# Nanobody mutants against a ribosomal protein L7/L12 C-terminal domain-containing protein

The target was a ribosomal protein L7/L12 C-terminal domain-containing protein from Actinomycetes.

Target sequence: MFGKRQLNARIAALESRNRALEGLVEDLARRAGLDDAELRRARQEALPQIPEVCQRLIAEDRVIEAIKAYRVHTGAGLVEAKNAVDEHRAARG

Starting nanobody, numbered sequentially along the chain: QVQLVETGGGLVQPGGSLRLSCTASGFTGSIELLTWYRQAPGKQRELVAVILVDENDTNYTDSVRGRFTISRDNTKNMVYLQMNSLKPEDTAVYYCNVDFDDSWGQGTQVTVSS

A model of the two together, with the target as the first chain:
């Protein structure tokens, strides 16, 4: 039966896998000799981009609206949305 | 231009409580977004809690969820962080920041130690 509890369990499993993959990425980056700045840059190139509407809003310096749009588009909470927008802004800089 | 004042820090035992206050001045309009950060010695400043004022929407990092509560005074320009069930790992200087402004206050020290 596909229901809310089953969906939440699948989300938790995916989040756990994502954390494990991020750990592996950090370990492999260390083995490859990347410093923190180089790893951050490589992540920028490889990560899925935030929604295009958020990108346009950030480019127009409408940062709070970008956070709101991120939440609507992705279903993320406010902390995740703020972090994603902040990370995108740092990459542009 | 923007001035931020954090107060309410102190030394508490594990399991104790503190209430931090953030007062912001020197800007036009009202606060739309306020974020509490903390920075432990030798570590990067990290996000703790955020409030989107117009929607009264709040959220927290996992390490403080259920223990910390961000809230707003109805008299505008004043935001609080109620910190309960404090742990030694919460020891840090706490800062508030508004609307992505680059201005930072002095912060307020929170030390949790037996």
């Amino acid at each position: 039966m596909f229901g809310k509890r089953q969906l939440n369990a699948r989300i938790a499993a995916l989040e756990s896998r994502n954390r494990a993959l991020e750990g592996l990425v950090e370990d492999l980056a260390r083995r490859a000799g990347l410093d923190d700045a180089e790893l951050r840059r490589a992540r920028q190139e490889a990560l899925p981009q935030i929604p295009e509407v958020c990108q346009r809003l950030i480019a127009e310096d409408r940062v709070i609206e970008a956070i709101k749009a991120y939440r609507v588009h992705t279903g993320a909470g406010l902390v995740e949305a703020k972090n994603a927008v902040d990370e995108h802004r740092a990459a542009r800089g | 231009q923007v001035q931020l004042v954090e107060t309410g820090g102190g030394l508490v035992q594990p399991g104790g409580s503190l209430r931090l206050s953030c007062t912001a001045s020197g800007f036009t309009g009202s606060i739309e977004l306020l974020t509490w950060y903390r920075q432990a010695p030798g570590k990067q400043r990290e996000l703790v809690a955020v409030i989107l004022v117009d929607e009264n929407d709040t959220n927290y990092t996992d390490s403080v969820r259920g223990r910390f509560t961000i809230s707003r005074d109805n008299t505008k320009n004043m935001v609080y962080l109620q910190m309960n069930s404090l742990k030694p790992e919460d020891t840090a200087v706490y800062y508030c920041n508004v609307d992505f402004d680059d201005s930072w206050g002095q912060g307020t020290q929170v030390t949790v130690s037996s």

All structures and binding changes below were computed, and none was observed in an experiment.

Mutant 1. Leu52Ile + Asp99Tyr was made in the starting nanobody, the first reference. Leu52 in CDR2 had rested against the target's Lys68 and Leu78, while Asp99 in CDR3 only grazed target Ile64. The predicted effect was negative. No reliable complex emerged, so contacts could not explain the loss.

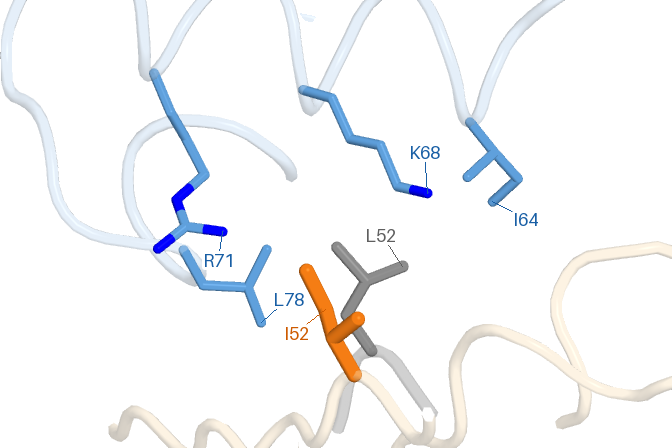
Leu52Ile near target Ile64, Lys68, Arg71 and Leu78, with the old side chain gray, the new one orange and target residues blue. Here and below, any dashes link polar atoms that lie close in one sampled model; the text follows the consensus of the predictions, so the two can differ.

Mutant 2. Asn59Asp + Phe100Trp changed a CDR2 residue lying on target Leu78 and Val79 and a CDR3 ring lying on target Val63, Ile67 and Lys82. It came out ahead in the prediction and became the reference. Asp59 kept the packing and added hydrogen bonds to the backbone of Leu78 and Val79. These residues begin a helix, where exposed backbone NH groups plausibly suit a carboxylate. Trp100 made no consistent contact, and the binder's Asp57 left Leu78. Neither mutation was tested alone.

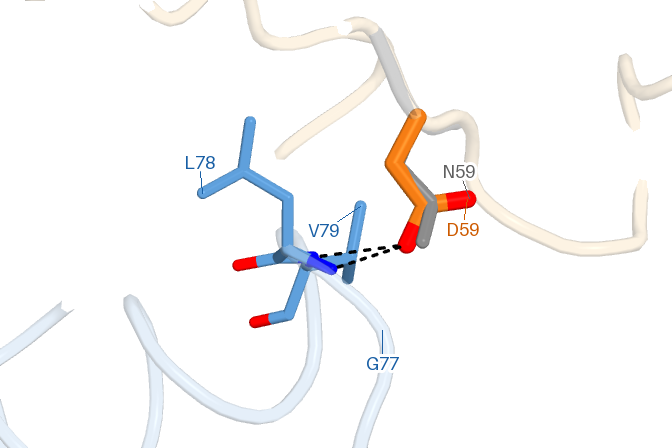
Asn59Asp beside target Gly77, Leu78 and Val79.

Mutant 3. Asp59Thr + Asp99Gly replaced the aspartate bonded to the target backbone and another that now formed a salt bridge with target Lys82, though close to the like-charged target Asp86. The pair was predicted to diminish binding sharply. The binder had no dependable pose, and losing either carboxylate could have been responsible.

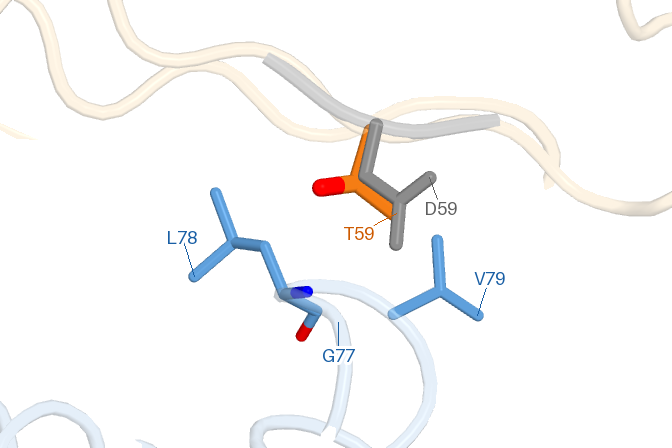
Asp59Thr overlaid on the reference pose, by target Gly77, Leu78 and Val79.

Mutant 4. Asp54Trp + Glu55Asn + Asp59Pro altered three acids in CDR2. Asp54 had paired with target Lys68, Glu55 with target Arg71, and Asp59 with the backbone at the helix start. Affinity was expected to be greatly reduced. The complex could not be modelled with confidence, perhaps because so much negative charge had been taken from a loop facing basic residues.

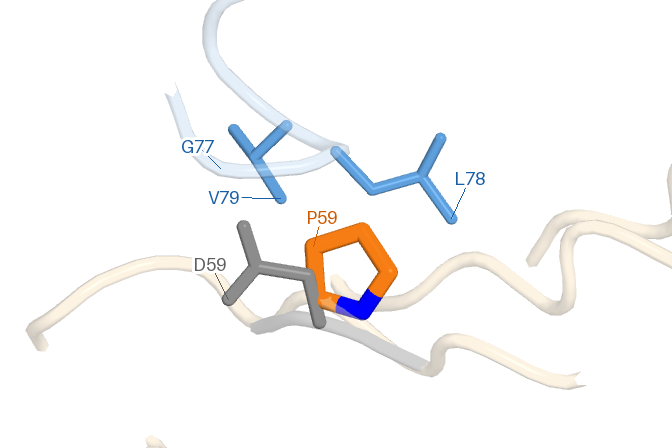
Asp59Pro overlaid on the reference pose, by target Gly77, Leu78 and Val79.

Mutant 5. Asp54Tyr + Asp59Val replaced the partner of target Lys68 and the backbone-bonding aspartate, leaving Glu55 in place. This mutant fell far behind in the prediction and had no well-defined pose. Valine's side chain cannot form hydrogen bonds, which may have mattered, although tyrosine also ruled out the salt bridge.

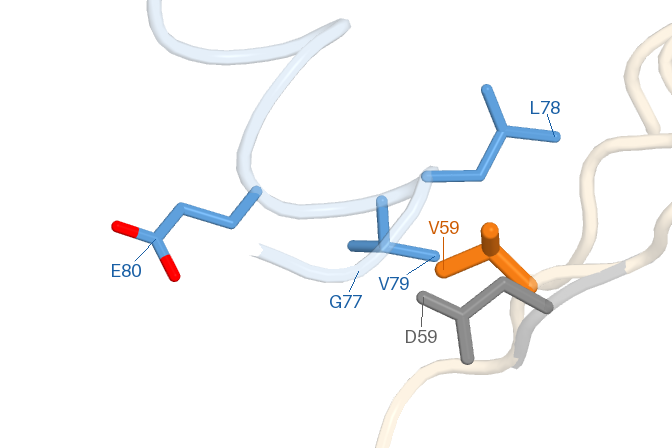
Asp59Val overlaid on the reference pose, by target Gly77, Leu78, Val79 and Glu80.

Mutant 6. Asp59Asn + Asp101Ser restored the original amide opposite target Leu78 and Val79 and changed a CDR3 residue with no regular target contact. The predicted effect was strongly negative, and the binder's placement was uncertain. Asparagine is nearly the same shape as aspartate, so the result suggested that charge mattered at position 59, though Ser101 may have contributed.

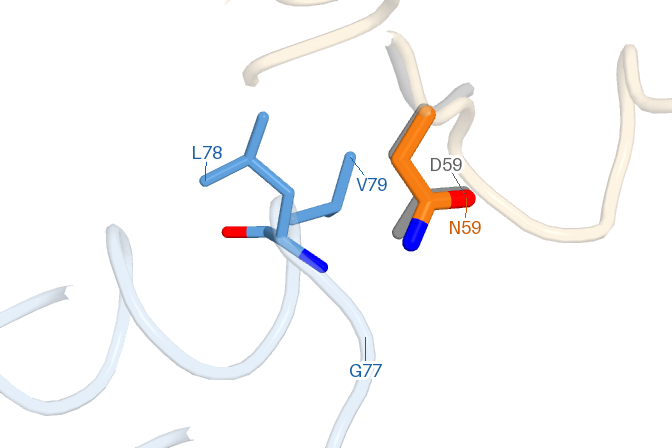
Asp59Asn beside target Gly77, Leu78 and Val79.

Mutant 7. Ile31Tyr + Asp101Asn changed residues in CDR1 and CDR3, neither of which touched the target consistently. The pair was predicted to boost binding, and both mutations entered the reference. The new side chains also stayed off the target, but the binder's Leu52, Asp59 and Trp100 gained packing on target Ile64, Gly77 and Val63, respectively. Any benefit was probably indirect, perhaps through loop shape.

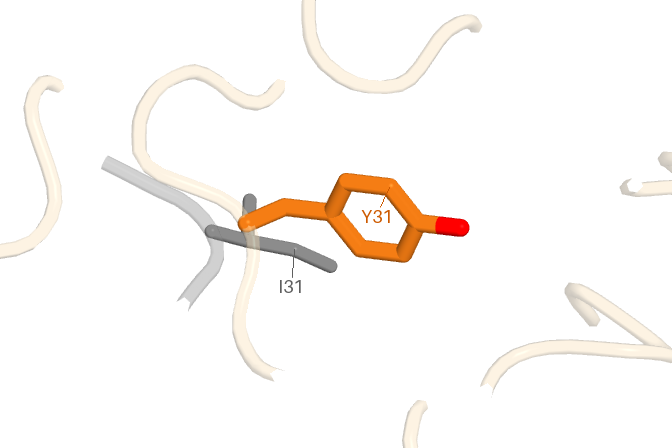
Ile31Tyr, with no target residue near enough to be drawn.

Mutant 8. Glu32Lys + Thr35Asp + Asp57Glu changed two CDR1 residues, lying against target Ile64 and Lys82 respectively, and a CDR2 partner of target Arg71. The combination was expected to enhance affinity and became the reference. Lys32 still lay on Ile64, Glu57 kept the Arg71 salt bridge, and Asp35 turned simple packing into a salt bridge with Lys82. That new charge pair was a plausible source of the gain, but was not isolated. Elsewhere in the binder, Glu55 switched from Arg71 to Lys68, Leu52 and Asp54 let go of Lys68, and Leu47 reached target Asn83.

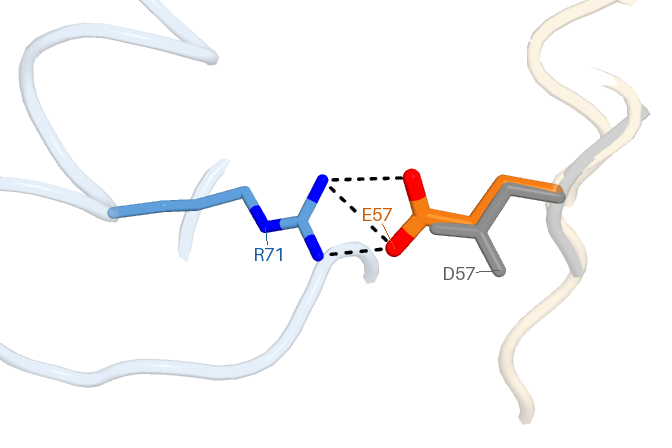
Asp57Glu beside target Arg71, with the earlier binder overlaid on the new pose.

Mutant 9. Val50Leu + Leu52Pro changed the CDR2 residues covering target Leu78, with Val50 also touching Val79. The prediction put it well behind the reference and gave no trustworthy pose. Proline may have distorted the CDR2 backbone, or the longer leucine may have crowded the hydrophobic patch.

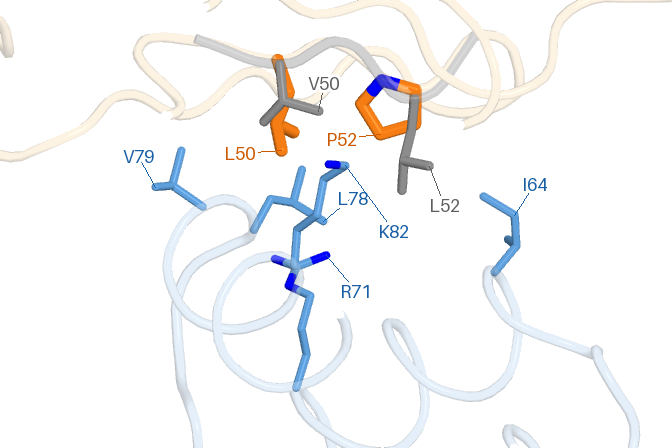
Val50Leu + Leu52Pro among target Ile64, Arg71, Leu78, Val79 and Lys82.

Mutant 10. Asp59Asn + Trp100Phe returned both positions to their starting residues. Asp59 had bonded to the target backbone, and Trp100 by now packed against target Val63, Ile64, Ile67 and Lys82 and hydrogen-bonded to Asp86. The reversal was predicted to diminish binding greatly. Both replacements kept the packing, and Phe100 even reached target Arg89, but the hydrogen bonds at both positions disappeared. The binder's Val50 also left Val79. Packing alone apparently could not substitute for these polar contacts.

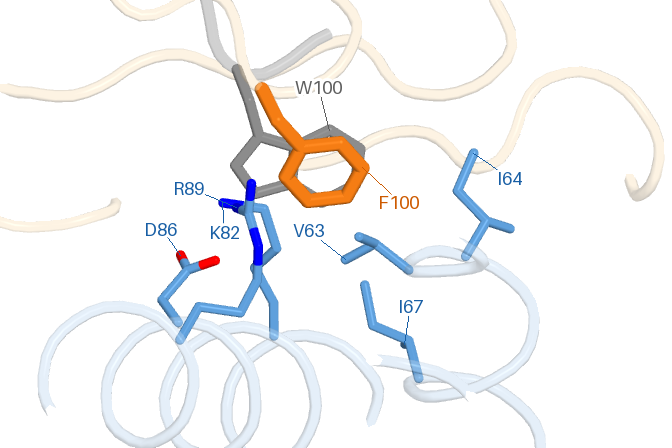
Trp100Phe among target Val63, Ile64, Ile67, Lys82, Asp86 and Arg89.

Mutant 11. Lys32Arg + Leu52Tyr enlarged the side chains resting on target Ile64 and Leu78, respectively. A large negative effect was predicted, with no credible bound arrangement. Arginine preserved the charge at position 32, so the bulky ring at 52 was the likelier cause, though no contacts were available to support this.

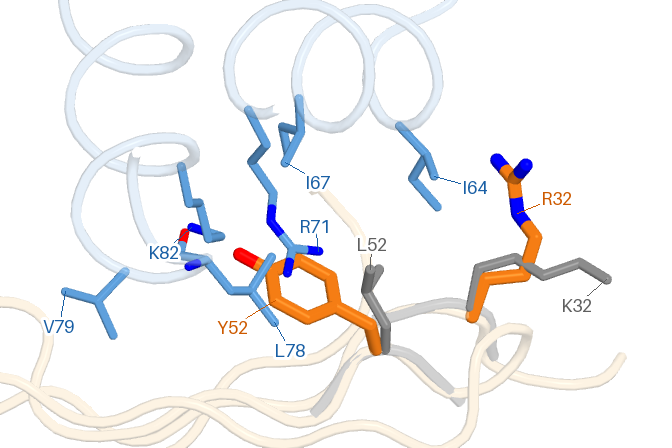
Lys32Arg + Leu52Tyr overlaid on the reference pose, near target Ile64, Ile67, Arg71, Leu78, Val79 and Lys82.

Mutant 12. Lys32Leu + Asp59Ile + Trp100Asn replaced a contact with target Ile64, the backbone-bonding acid, and the ring spanning target Val63, Ile64 and Ile67. It was expected to reduce affinity severely. The binder found no settled position. Isoleucine could not have made the hydrogen bonds, and asparagine offered little to a hydrophobic surface, so two anchors were probably lost together.

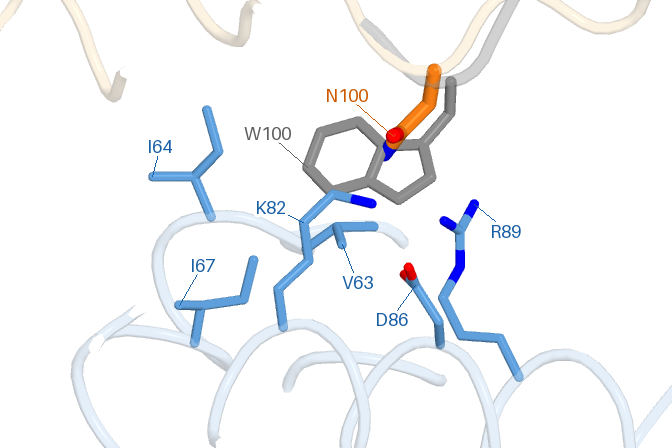
Trp100Asn overlaid on the reference pose, among target Val63, Ile64, Ile67, Lys82, Asp86 and Arg89.

Mutant 13. Leu52Ile + Glu57Asp + Trp100Val changed the binder's contacts with target Leu78, with Arg71, and with the surface running from Val63 to Asp86. It came out far behind in the prediction. Ile52 held Leu78 and added Lys68, and Asp57 kept the Arg71 salt bridge, but Val100 touched only Val63. The shrunken contact at position 100 was the most likely explanation.

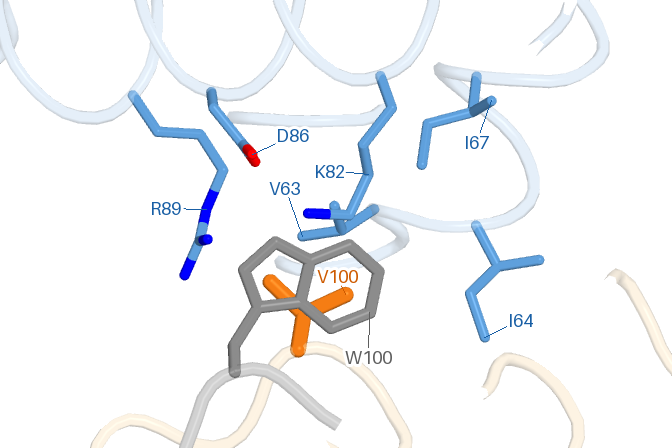
Trp100Val among target Val63, Ile64, Ile67, Lys82, Asp86 and Arg89.

Mutant 14. Lys32Thr + Asp59Glu + Trp100Ile altered the CDR1 residue on target Ile64, the acid at the helix start, and the ring bonded to target Asp86. The predicted effect was heavily negative. Thr32 stayed on Ile64, and Glu59 retained the backbone hydrogen bonds, although it no longer packed on Leu78. Ile100 reached Val63 and Ile64 but missed Ile67, Lys82 and Asp86. Keeping an acid at 59 was not enough here, possibly because isoleucine covered too little of tryptophan's site.

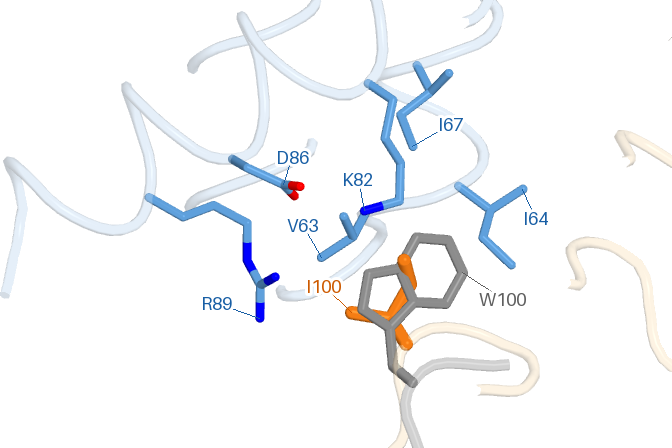
Trp100Ile among target Val63, Ile64, Ile67, Lys82, Asp86 and Arg89.

Mutant 15. Asp35Leu + Leu52Met + Glu55Arg replaced the acids paired with target Lys82 and Lys68, along with the leucine on target Leu78. These mutations were predicted to diminish binding. Leu35 merely packed against Lys82, Met52 touched Lys68 and Leu78, and Arg55 had no lasting contact. The binder's Asp54 took over the Lys68 salt bridge, so the lost pairing with Lys82, or a positive charge near basic target residues, may have been the greater cost.

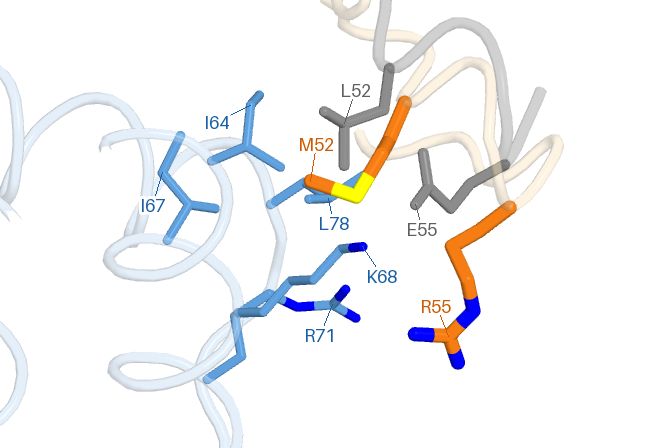
Leu52Met + Glu55Arg near target Ile64, Ile67, Lys68, Arg71 and Leu78.

Mutant 16. Leu33Trp + Glu55Tyr + Trp100Tyr changed a CDR1 leucine on target Lys82, the partner of target Lys68, and the CDR3 ring on Val63, Ile64, Ile67 and Lys82. The mutant came out behind in the prediction. Trp33 spread over Ile64, Ile67, Leu78 and Lys82, while Tyr100 kept the hydrophobic contacts and hydrogen-bonded to Lys82 and Asp86. Tyr55 lay off the target, and the binder's Lys32, Leu47 and Val50 lost Ile64, Asn83 and Val79, respectively. The contacts gave no clear cause, though the larger Trp33 may have displaced its neighbours.

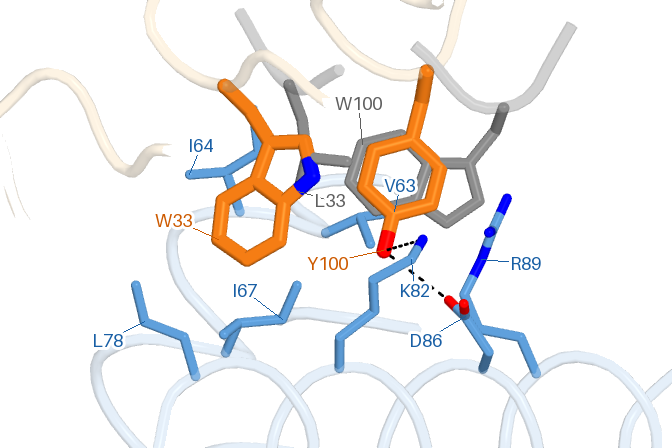
Leu33Trp + Trp100Tyr among target Val63, Ile64, Ile67, Leu78, Lys82 and Asp86.

Mutant 17. Lys32Tyr + Leu33Glu changed adjacent CDR1 residues that lay on target Ile64 and Lys82, respectively. Affinity was expected to be much reduced. Glu33 formed a salt bridge with Lys82, but Tyr32 only brushed Ile64, and the binder's Trp100 and Val50 lost Lys82 and Val79, respectively. With Asp35 already serving that lysine, another acid may have added little while bringing charge into a hydrophobic region.

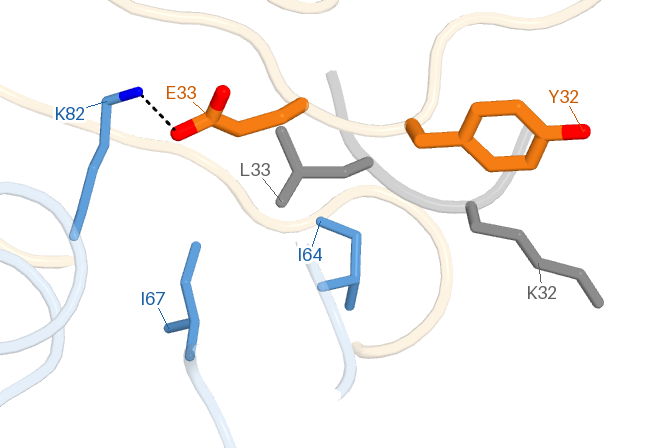
Lys32Tyr + Leu33Glu beside target Ile64, Ile67 and Lys82.

Mutant 18. Val50Ile + Asp59Pro changed two residues packed on target Leu78 and Val79, the second also bonded to their backbone. The predicted effect was strongly negative. Ile50 kept its contacts and added Lys82, but Pro59 disengaged, the pose shifted, and the binder's Glu57 lost target Arg71. This fitted the idea that Asp59 helped hold CDR2 in place.

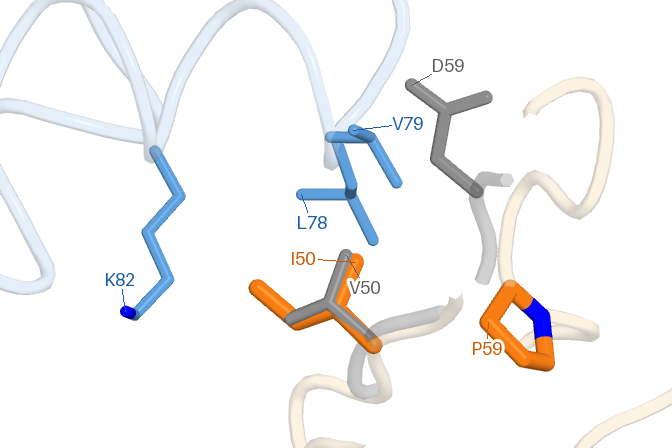
Val50Ile + Asp59Pro beside target Leu78, Val79 and Lys82, with the reference binder overlaid on the new pose.

The best design was mutant 8, carrying Ile31Tyr + Glu32Lys + Thr35Asp + Asp57Glu + Asn59Asp + Phe100Trp + Asp101Asn. It came out far ahead of the starting nanobody in the prediction, with a confidently modelled interface.

Final sequence: QVQLVETGGGLVQPGGSLRLSCTASGFTGSYKLLDWYRQAPGKQRELVAVILVDENETDYTDSVRGRFTISRDNTKNMVYLQMNSLKPEDTAVYYCNVDWNDSWGQGTQVTVSS

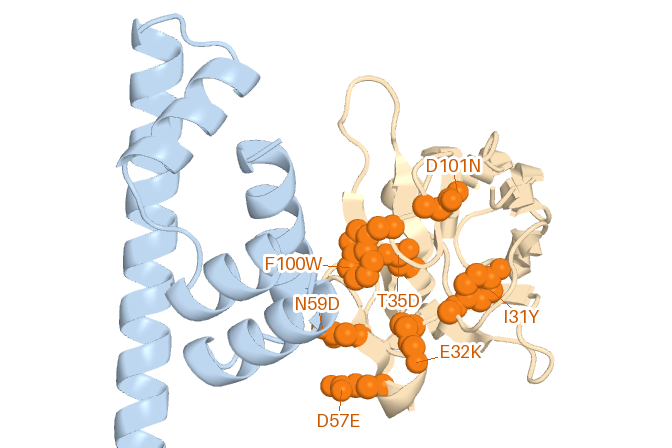
The final complex, with the target pale blue, the binder pale orange and side chains that differ from the start shown as orange spheres.

The predictions favored two main anchors on this mostly helical site, although every mutant combined changes and single contributions remained inferences. One was Asp59, bonded to the backbone of target Leu78 and Val79. The other was Trp100, covering target Val63, Ile64, Ile67 and Lys82 while bonding to Asp86. Every mutant that replaced either fell behind, although the one with tyrosine, also a ring able to hydrogen-bond, lost less than the others.

Around these anchors, the predictions favored acids at binder positions 35, 55 and 57, facing target Lys82, Lys68 and Arg71. They also favored keeping the aliphatic Leu33, Leu47, Val50 and Leu52 against target Leu78, Val79 and Lys82. In the binder, framework Tyr37 added a hydrogen bond to Lys82, and Lys32 rested on Ile64.

The changes to avoid, on these predictions, were neutral residues at binder position 59, small side chains at 100, proline in CDR2, and extra bulk at 33, 50 or 52. A new salt bridge or broader packing did not pay off when established contacts were lost along with it.